Tuning a nanobody against a PF08974 domain protein

The starting design is a nanobody that rests its CDR loops and several framework residues against strands, loops and nearby helices of its target, a PF08974 domain protein from Propionibacterium acidifaciens.

Starting design: QVQLQESGGGLVQAGGSLRLSCAASGSISIFNIMGWYRQAPGKQRELVAHSTANGGTMYADSVKGRFTISRDNAKNTVYLQMNSLKPEDTAVYYCNAVNLRYDGSIDKYWGQGTQVTVSS

Target: MLISCFVAPDDEQAAQVIDWPSGPVEPAGDAEGQDAFPVVDTKIEPVVTLTKLAEILSGIPYDELAADKRISTLLAQKDEYEVLVLTVSDSVKAALAGASDEDLVRAAGPWSQIEEFHGLIDPDDLLEVMRELGLLARQAVDSGHSMYVWWCA

Modelled complex:
């Protein structure tokens, strides 16, 4: 399985990734020759776990963050849900983009202890993922673009 | 474990309406996606409509404007209101539910199907 967070200008362009066999990193078909979207590859579930990270970083309660319908809007699917393209909400994007490295260091321990990780993920490994996601989120904010997930089972 | 039970299929004349229901049992979690596929004889199974837990919907072009999907997350139940039915809508309709797992896997569940027959 593969899970990639990526940045694209809008939902229509993000949805086209459904037809790219390697996901957002390698445009294919009619998009061949286009620059790849900025991407972070992760093995981390990108909806509940990122929303809990956003709660830790921003202090906004989980239920308030999760009320945003863009938390995981399904833009495209293929092969009876073997491949998905989902949105990431603006509030999760903002929490990641606004976090200093010191904020990420402080969040790694608490994030590693969420129920969804079952105590199986090293906080140092999570910190590296958080730094990559933070940079990706800042790219999205700086360009006025949005964040998305490509999820291949 | 998880079982999906469809109801509401049957025989109806063209122009008529049916409402399909599908209830999920054996899971206390809200499914990320619930929806309907259909399969006519000799054809591949095709998506009709789906609804996400956050209220997003998607419809096949052939049913837009005629079918409406809705769901009740508290009951883990999805509904398909089918209006202005055409003979081409004749198929077995399958309920579908999907969970996106924390380990990155995607669990898919299917009902047994309910026959919808639209006579001219």
């Amino acid at each position: 399985m593969l899970i990639s967070c990526f940045v694209a200008p809008d939902d229509e362009q993000a949805a086209q990734v459904i037809d790219w066999p390697s996901g957002p990193v390698e445009p294919a078909g009619d998009a061949e020759g286009q620059d790849a979207f900025p991407v972070v590859d992760t093995k981390i579930e990108p909806v509940v776990t990122l929303t809990k990270l956003a709660e830790i970083l921003s202090g906004i309660p989980y239920d308030e963050l999760a009320a945003d319908k863009r938390i995981s809007t399904l833009l495209a699917q293929k092969d009876e849900y073997e491949v998905l393209v989902l949105t990431v909400s603006d509030s999760v994007k903002a929490a990641l983009a606004g976090a200093s490295d010191e904020d990420l260091v402080r969040a790694a321990g608490p994030w590693s202890q969420i129920e969804e990780f079952h105590g199986l993920i090293d906080p140092d490994d999570l910190l590296e993922v958080m730094r990559e996601l933070g940079l990706l989120a800042r790219q999205a904010v700086d360009s006025g673009h949005s964040m998305y997930v490509w999820w291949c089972a | 474990q998880v079982q999906l039970q469809e109801s509401g299929g049957g025989l109806v004349q063209a122009g008529g309406s049916l409402r399909l229901s599908c209830a999920a049992s054996g899971s206390i979690s809200i499914f990320n996606i619930m929806g309907w596929y259909r399969q006519a004889p000799g054809k591949q199974r095709e998506l009709v409509a789906h609804s996400t837990a956050n209220g997003g919907t998607m419809y096949a072009d052939s049913v837009k404007g005629r079918f409406t999907i809705s769901r009740d997350n508290a009951k883990n139940t999805v509904y398909l209101q089918m209006n202005s039915l055409k003979p081409e809508d004749t198929a077995v309709y399958y309920c579908n539910a999907v969970n996106l797992r924390y380990d990155g896997s995607i669990d898919k569940y299917w009902g047994q199907g309910t026959q919808v027959t639209v006579s001219s």

All structures and effects of sequence changes are inferred from computation, not measured. Numbering is sequential along each chain, with no antibody scheme applied.

The binder's I33, Y37, H50 and V98 gather around target Y81, while its R45 and K108 form salt bridges with target E80 and E82, respectively. CDR3 also covers target L84 and W151. Each replacement is made on the template, meaning the best design so far.

L100N changes a CDR3 leucine that lies against target L84 and W151. Should it be considered a gain-of-binding variant?

Result: No, it is predicted to lose binding heavily. No reliable pose emerges, plausibly because a small polar amide covers these hydrophobic side chains poorly.

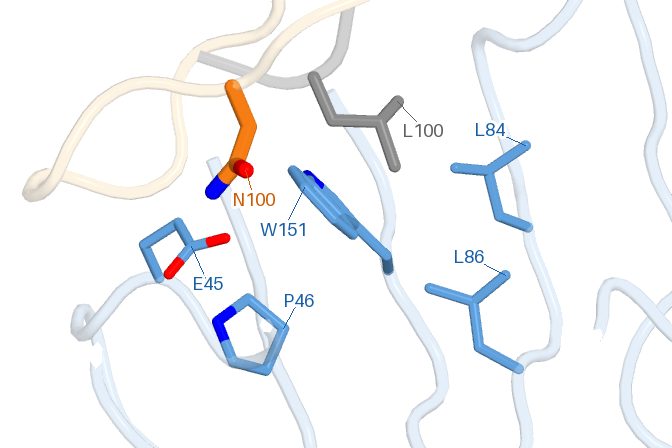
L100N, with the old side chain in gray, the new in orange, and target residues including L84, L86 and W151 in blue. In every panel, a dashed line is a polar contact in that particular model; some don't hold up in repeat predictions, and the text doesn't count them.

In CDR3, I106 touches target L84, W151 and A153. Is the binder improved by I106L?

Result: It appears not; predicted binding worsens sharply. The binder cannot be placed with confidence. Leucine matches isoleucine in size, so the position of the branch probably matters.

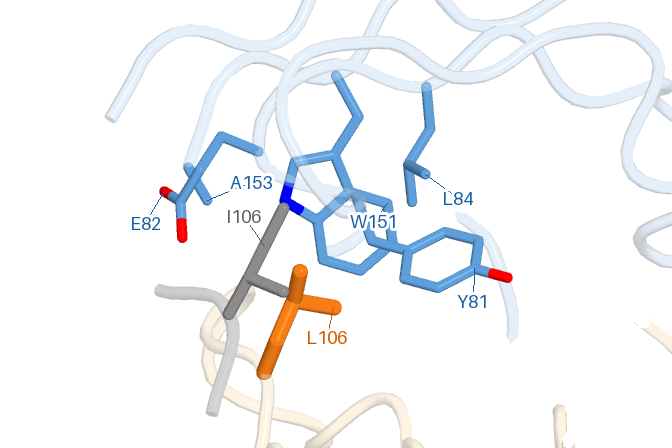
I106L beside target L84, W151 and A153.

N54 in CDR2 only grazes target K69, I71 and S72. Does N54Y push affinity up or down?

Result: Down, and far down, in the prediction. Tyrosine settles against target V47, I71 and S72, so the contacts alone do not explain the loss.

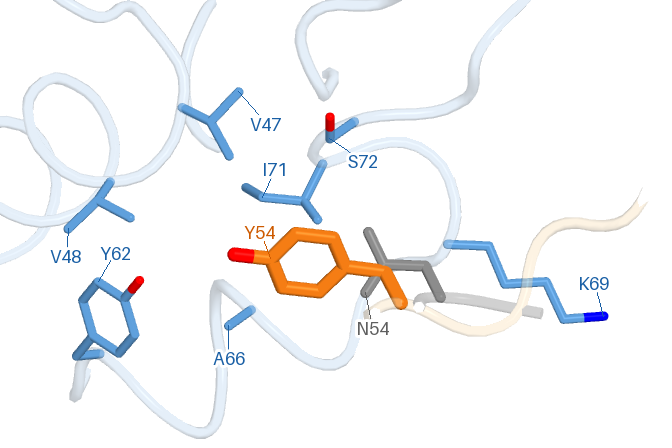
N54Y near target V47, K69, I71 and S72.

I106M puts methionine where isoleucine meets target L84, W151 and A153. Does this design gain binding?

Result: No, a large loss is predicted. The pose is uncertain. Methionine is hydrophobic too, but its flexible chain may lack the compact shape this patch favors.

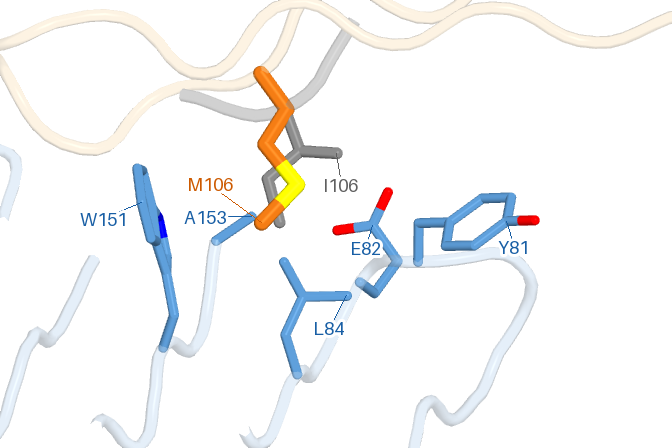
I106M with target L84, W151 and A153.

G104 in CDR3 hydrogen-bonds through its backbone to target W151. Is the binder improved by G104N?

Result: It appears not; modelled binding is much worse, with no dependable pose. Glycine may permit a backbone shape or close approach that a side chain hinders.

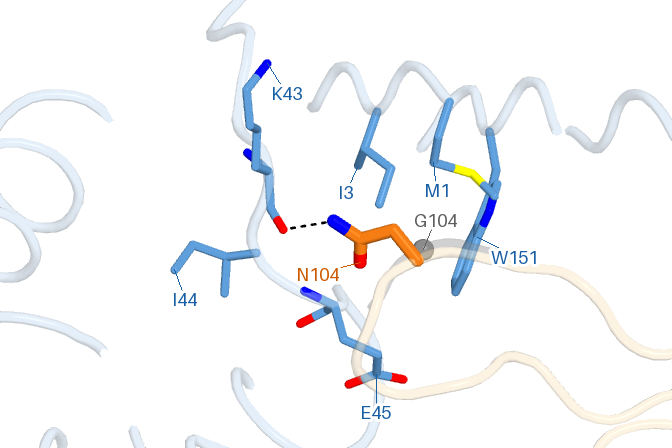
G104N near target M1, K43, E45 and W151.

N54F places phenylalanine where asparagine brushes target K69, I71 and S72. Which way does affinity move?

Result: Down steeply, as computed. The ring meets target V47, V48, A66 and I71, but binder I33, Y37 and I106 lose their respective contacts with target L74, E80 and L84. Both aromatic replacements fare badly, suggesting that bulk here disturbs how the binder sits.

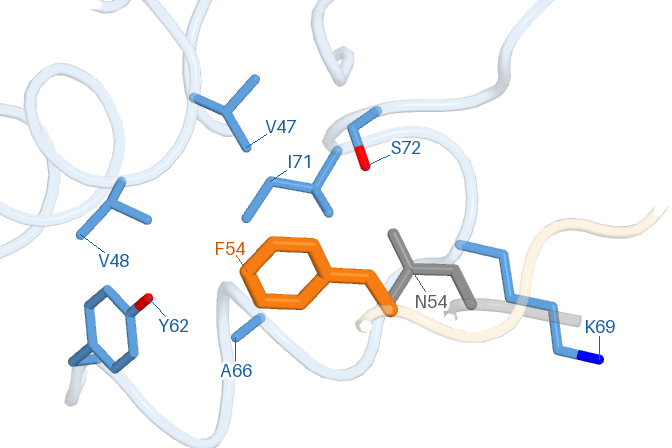
N54F among target V47, V48, A66 and I71.

L100Y exchanges the leucine on target L84 and W151 for tyrosine. Should this count as a gain-of-binding variant?

Result: Yes, it is predicted to gain binding. Tyrosine keeps both contacts and also reaches target L86. Its broad ring probably covers these hydrophobic strand residues better than leucine or asparagine can. This design becomes the template.

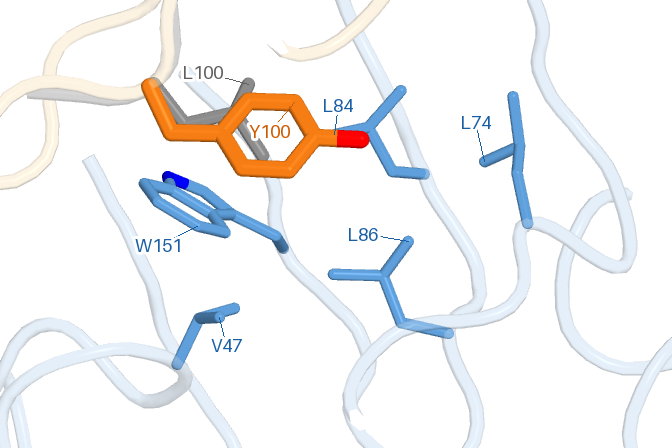
L100Y beside target L84, L86 and W151.

Is the new template improved by I106W, which replaces the isoleucine touching target L84, W151 and A153?

Result: It appears not; expected binding falls greatly. No convincing pose is found, perhaps because tryptophan is too large for the space.

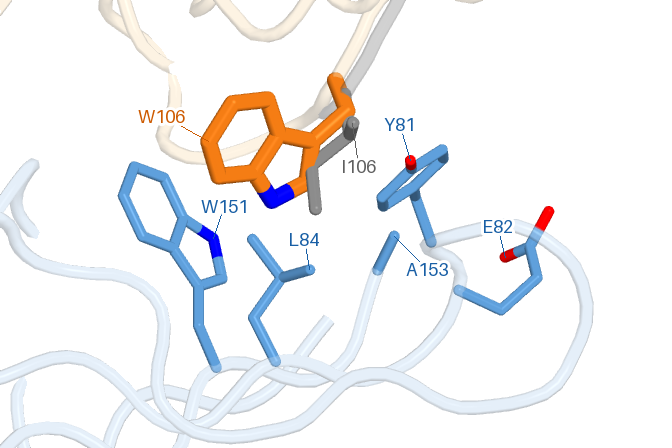
I106W with target Y81, L84, W151 and A153.

G104Y replaces the glycine whose backbone bonds to target W151. Does it raise or lower affinity?

Result: It lowers predicted affinity substantially. Tyrosine lies against target M1, K43, I44 and E45 and hydrogen-bonds to the backbone of K43, but the bond to W151 is gone. As with asparagine, a side chain seems to upset the arrangement glycine allows.

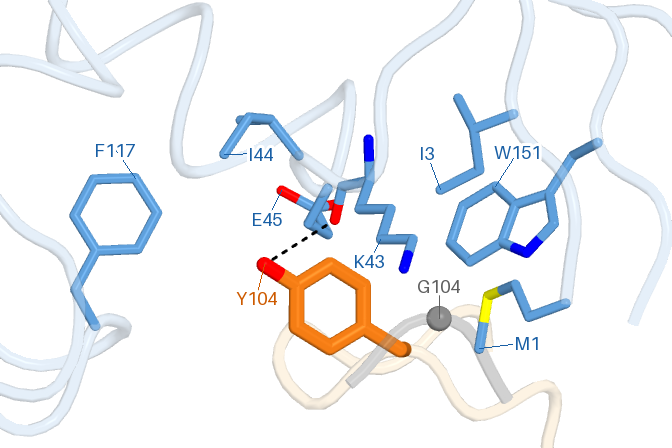
G104Y among target M1, K43, I44, E45 and W151.

K108 in CDR3 forms a salt bridge with target E82 and a hydrogen bond to the backbone of target E80. Is K108G a gain-of-binding variant?

Result: No, computed binding drops sharply. Glycine makes no lasting contact with the target, and removing a positive charge beside these acidic residues is a likely cause.

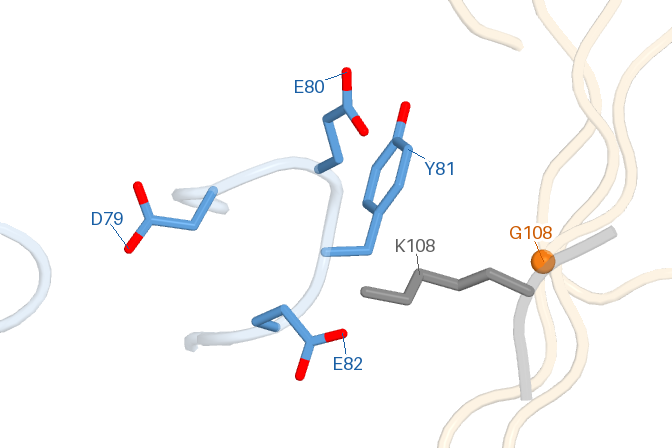
K108G beside target D79, E80, Y81 and E82.

I30 in CDR1 has no consistent contact with the target. Is the binder improved by I30T?

Result: It appears so; predicted binding improves. Threonine makes no consistent contact either. Elsewhere, binder K108 gains contact with target Y81 and gives up its bond to the backbone of target E80. These changes do not clearly explain the gain, though a polar residue may suit a position off the interface. I30T joins L100Y in the template.

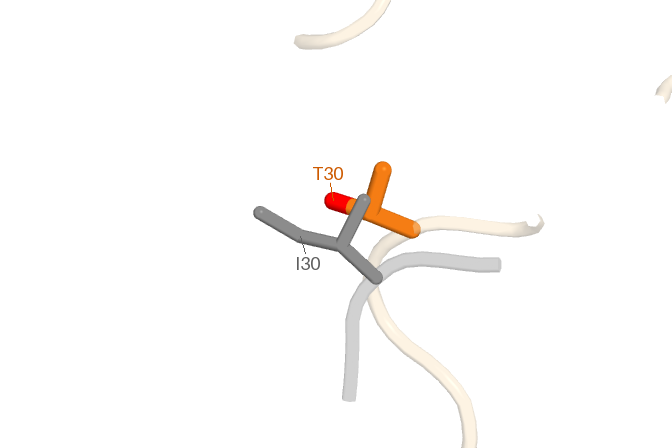
I30T, with no target residue close enough to be drawn.

V98 in CDR3 rests on target Y81. Does V98T push affinity up or down?

Result: Down, by a wide predicted margin. Threonine does not hold the contact, and the binder shifts. Its T30 now meets target V48 and its F31 meets target L84 and L86, while its Y37, R45 and I106 part from target Y81, E80 and L84, respectively. Trading a methyl for a hydroxyl probably spoils a nonpolar seat for the target's ring.

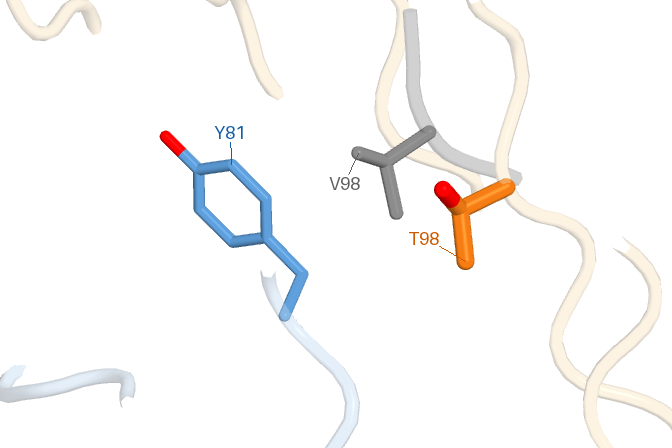
V98T next to target Y81.

In the template, K108 touches target Y81 and pairs with target E82. Should K108M be considered a gain in binding?

Result: No, it brings a large modelled loss and no trustworthy pose. Methionine keeps much of lysine's length without its charge, so this result, like that for glycine, points to the salt bridge.

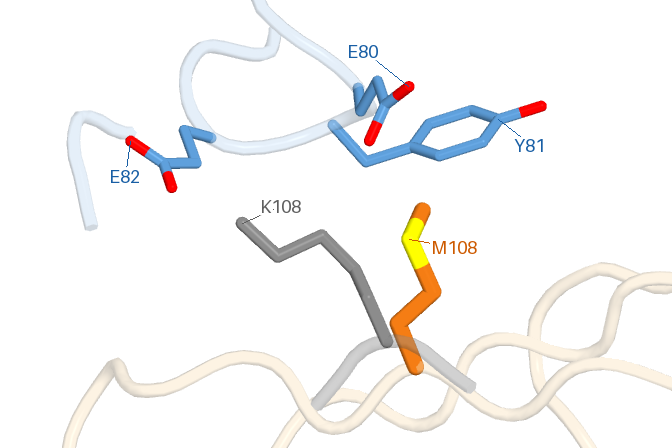
K108M near target E80, Y81 and E82.

Y100 contacts target L84 and W151 in the current template. Is the binder improved by Y100L, which restores the starting residue?

Result: It appears not; predicted binding is far worse. Leucine touches the same residues, and binder K108 regains its bond to the backbone of target E80. The contacts do not explain the drop, though the ring may cover the same partners more fully.

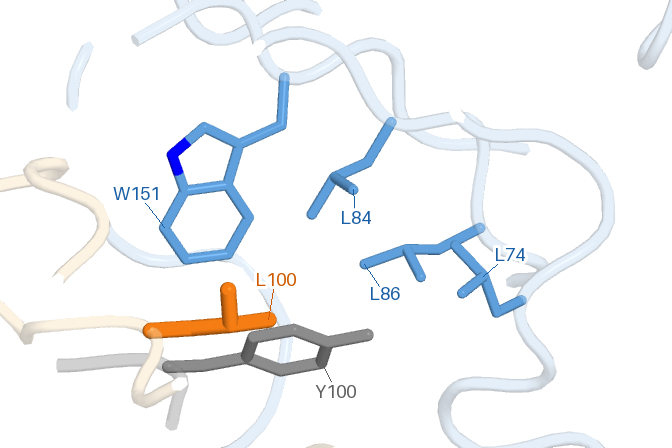
Y100L with target L74, L84, L86 and W151.

Y102 in CDR3 lies against target E45, V48 and E116. Does Y102S send affinity up or down?

Result: Up, according to the prediction. Serine retains only the contact with target E116. Reduced contact does not itself explain a gain, but a small polar residue may fit more easily beside these acidic side chains. Y102S is carried into the template.

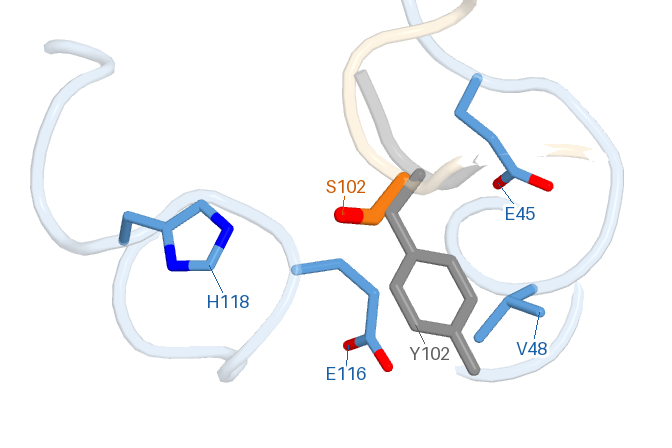
Y102S near target E45, V48, E116 and H118.

I106Y puts tyrosine in place of the isoleucine on target L84, W151 and A153. Is this a gain-of-binding variant?

Result: No, it is expected to lose binding heavily. Tyrosine touches target Y81, E82 and A153 and hydrogen-bonds to the backbone of target E80. The binder moves, bringing its T30 onto target V48 and its F31 onto target V47 and L86. Its R45 and K108 salt bridges break, as does the bond from its G104 to target W151. The ring seems to fit only by displacing the binder.

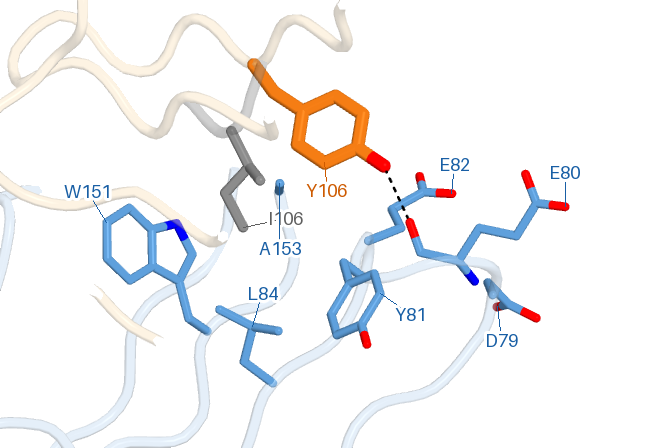
I106Y among target E80, Y81, E82, W151 and A153.

The best design overall carries I30T, L100Y and Y102S. It is predicted to bind far better than the starting design, and its interface is modelled with confidence.

Final design: QVQLQESGGGLVQAGGSLRLSCAASGSISTFNIMGWYRQAPGKQRELVAHSTANGGTMYADSVKGRFTISRDNAKNTVYLQMNSLKPEDTAVYYCNAVNYRSDGSIDKYWGQGTQVTVSS

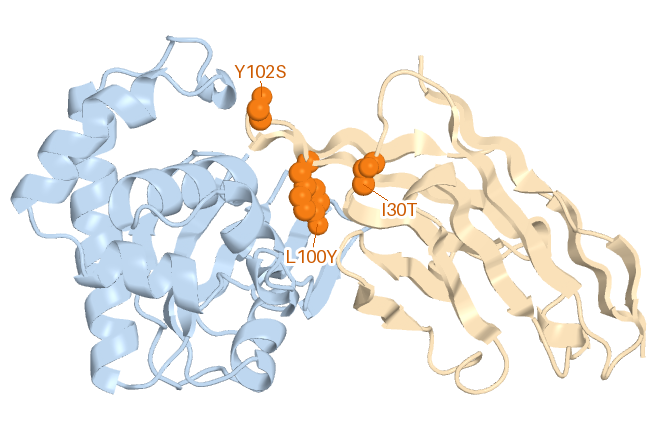
The final complex, with the target in pale blue, the binder in pale orange, and the side chains changed by I30T, L100Y and Y102S as orange spheres.

Against this target, the predictions favor well-fitted hydrophobic cover for L84, L86 and W151. That means tyrosine at binder position 100 and isoleucine at 106, with glycine at 104 bonding through its backbone to target W151. They also favor nonpolar V98 on target Y81, alongside binder I33, Y37 and H50, and positive charge facing the acidic residues, with binder K108 at target E82 and binder R45 at target E80. The roles of binder I33, Y37, R45 and H50 rest on modelled contacts alone.

Around this core, the predictions prefer small polar binder residues: threonine at 30, serine at 102, and asparagine at 54, which in the final design hydrogen-bonds to the backbone of target K69. They disfavor aromatic rings at 54, polarity at 98, a small amide at 100, side chains at 104, loss of the charge at 108, and even close relatives of isoleucine at 106.